A proline in a surface loop marks this site on the gammaproteobacterial folate-pathway enzyme 2-amino-4-hydroxy-6-hydroxymethyldihydropteridine pyrophosphokinase. A strand and a helix run alongside, and a 92-residue minibinder lies across them. All structures and binding effects described here are computed predictions, not experimental findings.

Target sequence: MTAITAYIGLGSNLDDPRQQLQRALQALANMPDSTLLNASPFYRSAPLAGMAQNDYCNAVAAIATTLTARQLLQQLQQIENQQGRIRQQRWASRTLDLDLLLYDNAVIHTADLQVPHYALHQRPFVVFPLLDIAPDLKLPDGTALRDLAEQLSREGLSVF

Starting binder: SRVKLTREERRRRFERLKRKFKRIIARIEELYEEMKGKDEYERALIGQQIFVLEANLGKLKNAIERIGDPKYEEIARHMFESMRKLIERLRR

Here is the predicted structure of the unmutated complex.
């Protein structure tokens, strides 16, 4: 019954990525039993070397929710499906990725759900936006988000 | 499952939602004022806080509509029209 805070990673590199992230944030705000608490600026990441493609756009959102982690994941997948057209794009990437990064202090390891997200500490385009909206955050293992950020580089990231 | 509300209950709910609306509008105005003189990064941070508050206003509109009283829906339409005009001026 008590609401918890969850953090969602957002990413897009197809079509109009800024517009895709704005639409995704609105969809997060409209999820059942949930309230959008905060959102980071949009960050631009340079594409991989040798690849001709659009910049990648990233953000992080905080939500208050009474949904379970599994229910929340299902809502995220529904938003991804509504904004992506997988059937019409045989080998195209999705236009939107929504990742459940953290669900309060929970540690969940099942076949279809891993929280904290397994790559959180390795991705500057997750850690720095998360730091913008939760500077005092500690991971369930006690690691301070600030300490993770000190070990990462902002190279290739700019506010968009 | 909707429960039909009494006239008094509809009024009390509308009054609570109206107070929330006014508080959110006031906060948005404060944030636009705070943005003045900030660099690009800080303006982006504040801009996203404003976006979040605007999204929460949308939820208030839905909550007023759920009261199911045409009187309050009409008042809300005017409130939200005035808000849209105010926000457009602030974005200038």
């Amino acid at each position: 019954m008590t609401a918890i805070t969850a953090y969602i990673g957002l990413g897009s590199n197809l079509d109009d990525p800024r517009q895709q992230l704005q639409r995704a944030l609105q969809a997060l705000a409209n999820m059942p039993d949930s309230t959008l608490l905060n959102a980071s600026p949009f960050y631009r990441s340079a594409p991989l070397a040798g690849m001709a493609q659009n910049d990648y756009c990233n953000a992080v959102a905080a939500i208050a929710t009474t949904l379970t982690a599994r229910q929340l994941l299902q809502q995220l997948q529904q938003i991804e499906n509504q904004q992506g057209r997988i059937r019409q794009q045989r080998w195209a990437s999705r236009t939107l990725d929504l990742d459940l990064l953290l669900y309060d202090n929970a540690v969940i390891h099942t076949a279809d759900l891993q929280v904290p997200h397994y790559a959180l500490h390795q991705r500057p385009f997750v850690v720095f936006p998360l730091l913008d909206i939760a500077p005092d955050l500690k991971l369930p293992d006690g690691t301070a988000l600030r300490d993770l950020a000190e070990q990462l580089s902002r190279e290739g990231l700019s506010v968009f | 499952s909707r429960v039909k509300l009494t006239r008094e209950e509809r009024r009390r709910r509308f009054e609570r939602l109206k107070r929330k609306f006014k508080r959110i509008i006031a906060r948005i105005e404060e944030l636009y004022e705070e943005m003045k003189g900030k660099d690009e990064y800080e303006r982006a941070l504040i801009g996203q806080q404003i976006f979040v508050l605007e999204a929460n206003l949308g939820k208030l509109k839905n909550a007023i509509e759920r009261i199911g009283d045409p009187k309050y829906e009409e008042i809300a339409r005017h409130m939200f029209e005035s808000m849209r005009k105010l926000i457009e001026r602030l974005r200038r």

The binder's second helix makes the contacts, reaching from target D132 and V159, past P41 and the L36–A39 strand, to L25 and A29. Each mutant is compared with the parent sequence, meaning the best design so far. Replacements are always in the binder.

The first mutant combines L45Q, Q48W and Q49H. L45 rests on target P41, Q49 grazes N38, and Q48 lies against A39, S40 and F42 while hydrogen-bonding to the S40 backbone. After these replacements, the binder is predicted to bind far more loosely. No reliable bound arrangement emerges. Losing both a nonpolar contact and a backbone hydrogen bond may be responsible, but the effects cannot be separated.

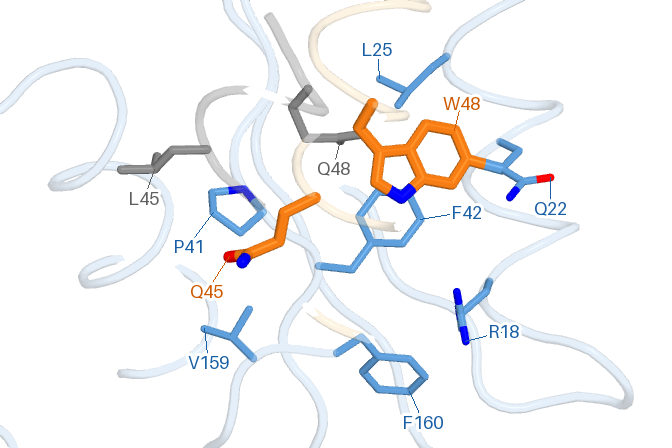
Q48W and L45Q near target L25, P41 and F42, with old side chains gray, new ones orange and target residues blue. These views use one predicted model apiece and draw its polar contacts as dashes; only those that persist from model to model count as bonds in the text.

F51E replaces the aromatic ring that sits against target L25. With it, the binder is predicted to grip the target far worse. The glutamate only brushes Q22, and binder V52 shifts from target L37 to A39 while Q48 picks up P41. A carboxylate is costly to strip of water and probably cannot cover a leucine as the ring does.

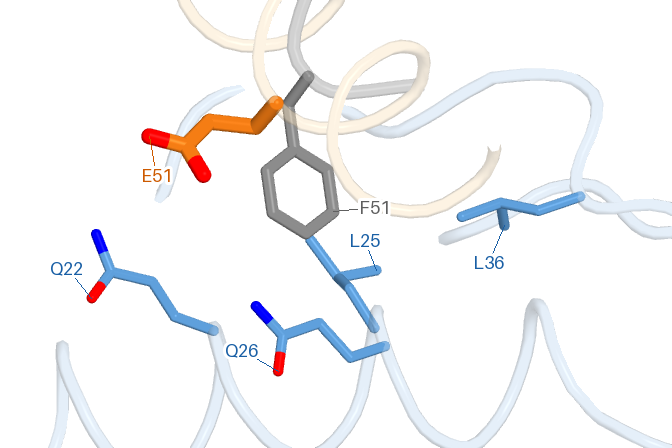
F51E near target Q22, L25, Q26 and L36.

The next mutant carries E40V, Q48P and K59Y. Binder E40 grazes target V159, Q48 holds the S40 backbone, and K59 hydrogen-bonds to the backbone at A29 and S34. Our model suggests that the combination severely hinders recognition of the target. The binder has no dependable placement. Proline may distort the binding helix, and neither it nor tyrosine is likely to reproduce the original hydrogen bonds.

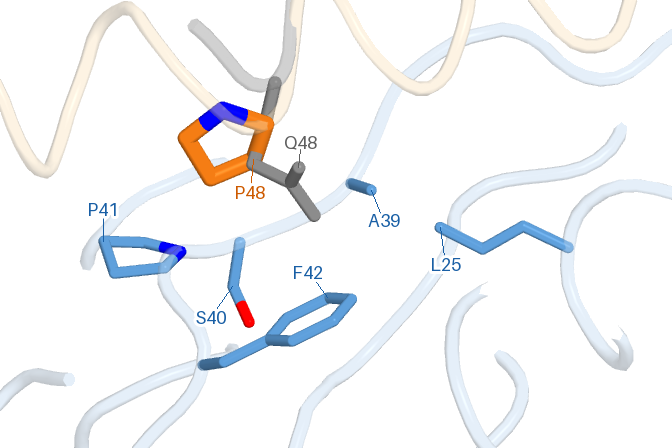
Q48P near target A39, S40, P41 and F42.

L45R, Q48W and V52L alter the residues lying on target P41, on S40 and its neighbors, and on L36–N38, respectively. After these replacements, the predicted affinity is much lower. The contacts are uncertain because the model settles on no convincing complex. Enlarging all of these side chains at once could crowd the middle of the interface.

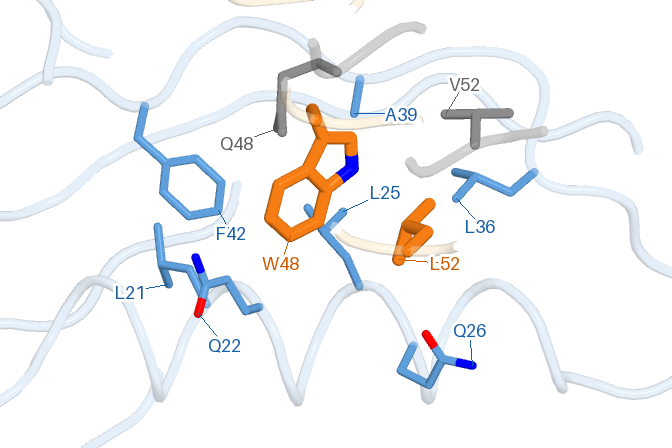
Q48W and V52L near target L25, L36, A39 and F42.

Another mutant joins Q48W with F51V and A55L. In the parent sequence, Q48 bonds to target S40, F51 covers L25, and A55 only skims Q26 and A29. The binder is now expected to bind more loosely. W48 spreads over target L25 and A39–F42 but lacks the hydrogen bond, V51 makes no lasting contact, and L55 meets L25 and Q26. Binder V52 gains target A39, while Y41 loses V159 and A44 loses P41. Tryptophan can evidently be accommodated, but the added surface appears not to repay these losses.

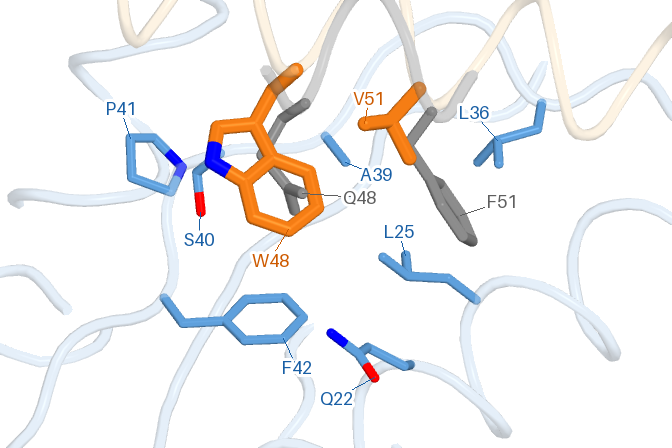
Q48W and F51V near target L25, S40, P41 and F42.

E40K, L45V and Q48M change the light touch on target V159, the contact with P41 and the bond to S40. With them, the binder is expected to grip the target about the same. K40 brushes V159 and F160, V45 retains P41, and M48 lies on A39, S40 and F42. The hydrogen bond is therefore dispensable in this combination, perhaps because slender, flexible methionine fills much the same space as glutamine.

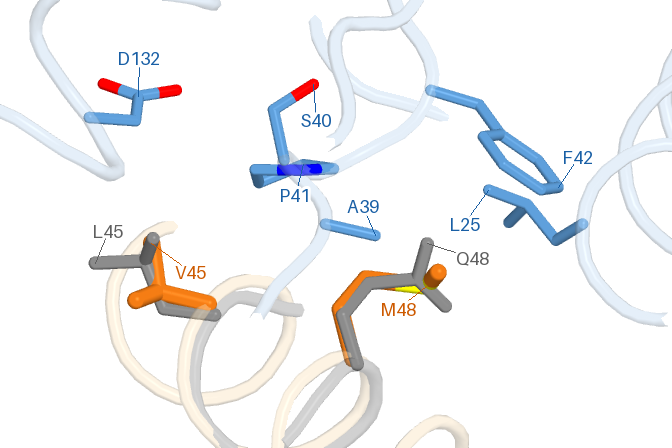
Q48M and L45V near target A39, S40, P41 and F42.

F51L, V52T and A55G affect the residues facing target L25, the L36–N38 strand, and Q26 and A29. Our model suggests that together they greatly hinder recognition. No credible docked structure results. The trio plausibly erodes a nonpolar patch: leucine is smaller than phenylalanine, threonine exchanges a methyl for a hydroxyl, and glycine removes a side chain and tends to destabilize helices.

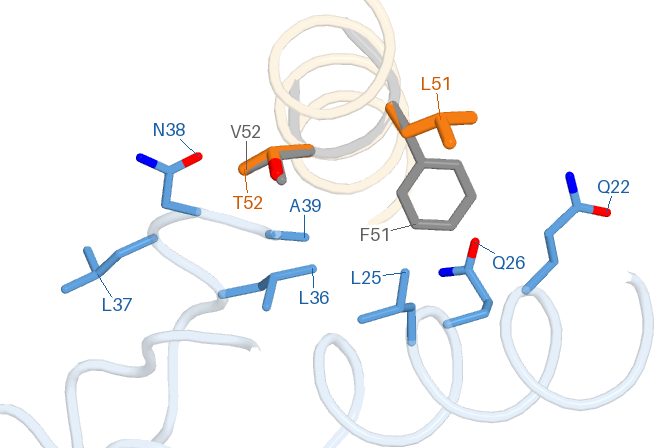
V52T and F51L, laid onto the parent's pose, near target L25, L36, L37 and N38.

A55L alone enlarges the alanine that scarcely reaches target Q26 and A29. After this replacement, the predicted affinity is higher, and the mutant becomes the parent sequence. L55 nestles against L25, Q26 and A29, although binder Q48 loses target A39 and V52 loses L37. Leucine probably fills space left open beside the target helix. This suggests that the earlier decline with A55L came from its companions, Q48W and F51V.

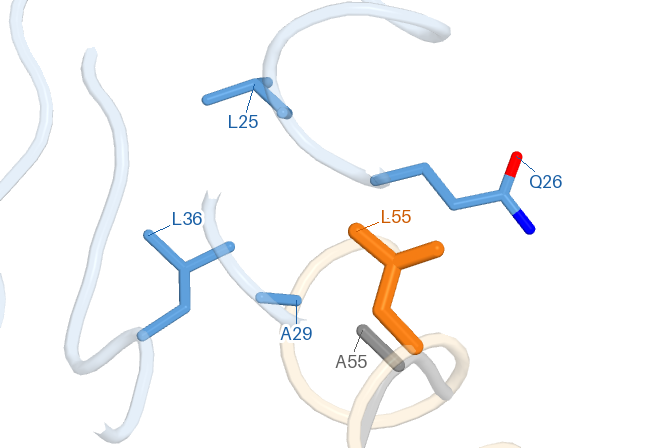
A55L near target L25, Q26, A29 and L36.

Y41H, L45I and L53G come next. Binder Y41 hydrogen-bonds to target D132 and rests on D132 and V159, L45 now touches both P41 and D132, and L53 has no persistent target contact. After these replacements, the binder is predicted to bind tighter, and all three are carried forward. H41 keeps the bond to D132 without the tyrosine's packing, I45 keeps the leucine's partners, and G53 remains out of contact. The contacts do not explain the gain, and no single replacement can be credited.

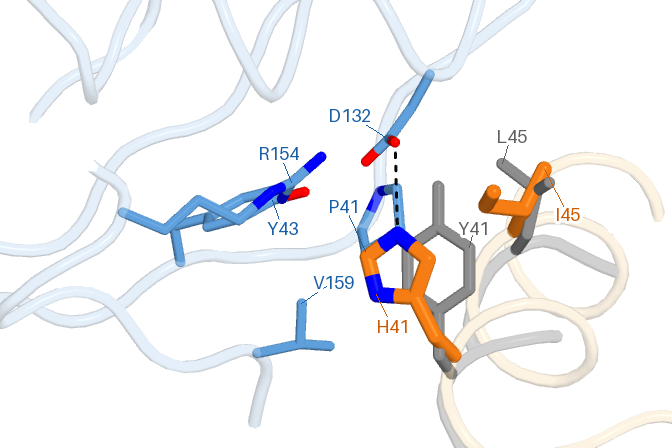
Y41H and L45I near target P41, Y43, D132 and V159.

Q49R lengthens a side chain that just reaches target N38. With it, the binder is modelled to grip the target about the same, so the parent sequence stands. Arginine lies more fully against N38, but contact with this polar neighbor seems to add little.

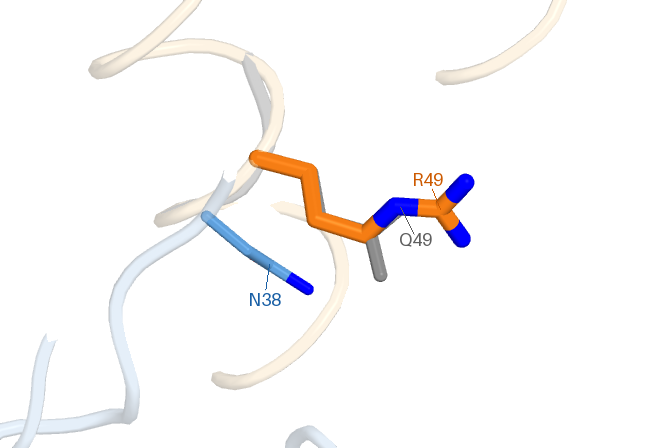
Q49R beside target N38.

In the mutant with A44L, Q49E and N56Q, the original residues respectively sit on target P41, graze N38 and hydrogen-bond to the L36 backbone. Our model suggests that these replacements hinder recognition. L44 extends from P41 to V159 and F160, E49 still grazes N38, and Q56 preserves the bond. No lost contact accounts for the decline; extra bulk or the new negative charge might contribute.

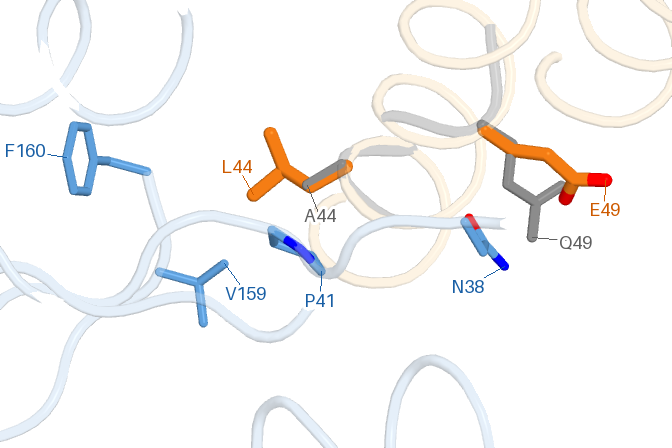
A44L and Q49E near target N38, P41, V159 and F160.

R92Q neutralizes the side chain of the binder's terminal residue, which has no stable contact with the target. The predicted affinity is essentially the same, and the replacement is not kept. Glutamine also stays clear of the target, so this charge probably matters little.

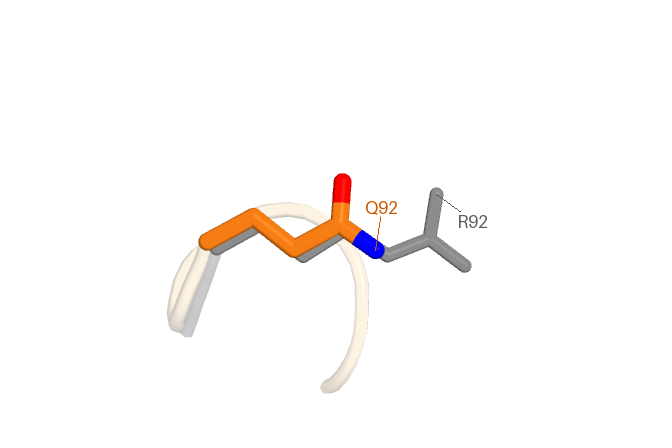
R92Q, with no target residue close enough to draw.

D69N changes a binder loop residue that lies off the interface. Afterward, the binder is expected to bind as before, and the parent sequence is retained. N69 makes no contact either. Binder H41 gains a hydrogen bond to target Y43, without evident benefit.

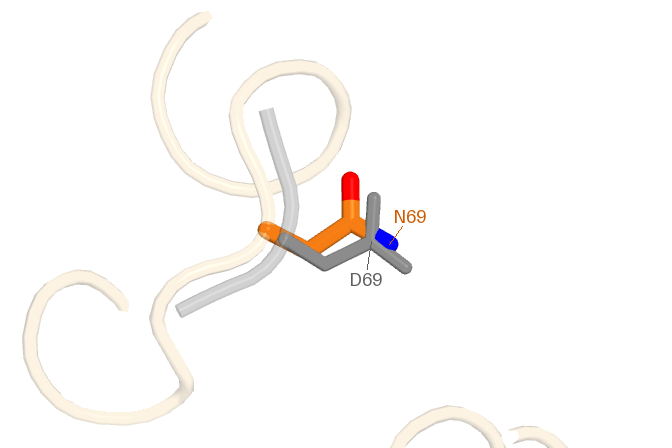
D69N, with no target residue nearby.

F21T removes a ring from the binder's first helix, where it does not engage the target. With threonine, the binder is predicted to grip about the same, and the replacement is set aside. T21 is likewise out of contact, although unchanged predicted binding does not establish that the fold is equally stable.

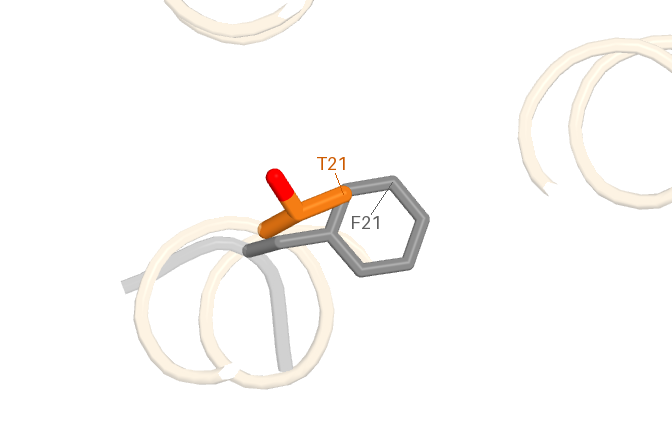
F21T, with no target residue in view.

K20R and D39E, at binder positions without steady target contacts, accompany Q49R beside target N38. Our model suggests that they do not appreciably affect recognition, and none is adopted. R20 and E39 preserve their charges and stay off the target, while R49 only brushes N38 this time, consistent with a peripheral role.

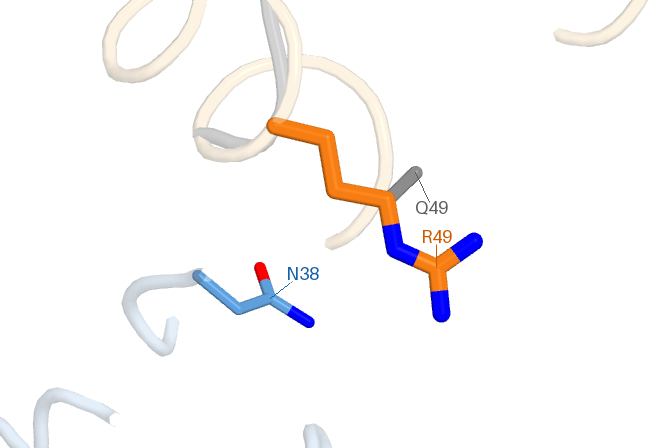
Q49R next to target N38.

The best design overall carries Y41H, L45I, L53G and A55L. Its interface is modelled with confidence, and it is predicted to bind better than the starting binder.

Final sequence: SRVKLTREERRRRFERLKRKFKRIIARIEELYEEMKGKDEHERAIIGQQIFVGELNLGKLKNAIERIGDPKYEEIARHMFESMRKLIERLRR

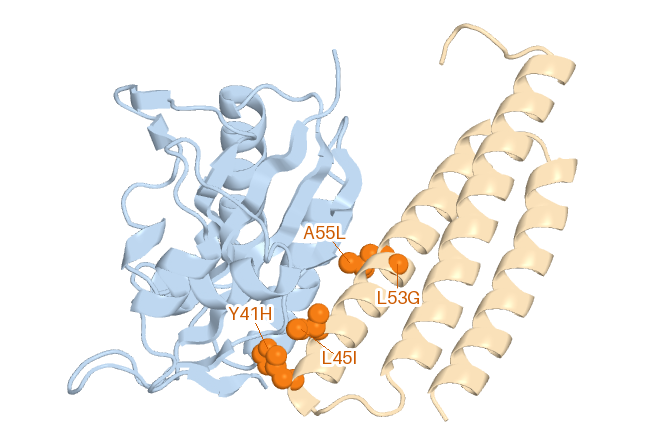
The final complex, with the target pale blue, the binder pale orange and side chains that differ from the start as orange spheres.

For this target, the predictions favor a helix with a nonpolar center: F51 and L55 over target L25 and its neighbors, V52 on the L36–A39 strand, and A44 with an aliphatic residue at 45 against P41. The single replacements give the clearest support to F51 and L55. Binder position 48 suits an unbranched side chain, glutamine or methionine, along target S40 and F42. Hydrogen-bonding residues complete the best design, with H41 reaching target D132, N56 the L36 backbone, and K59 the backbone at A29 and S34, though their individual worth is untested. The predictions argue against a negative charge at binder position 51. Less certainly, since these occur only in combinations, they disfavor shrinking F51, placing tryptophan or proline at 48, putting a polar residue at 45 or enlarging A44.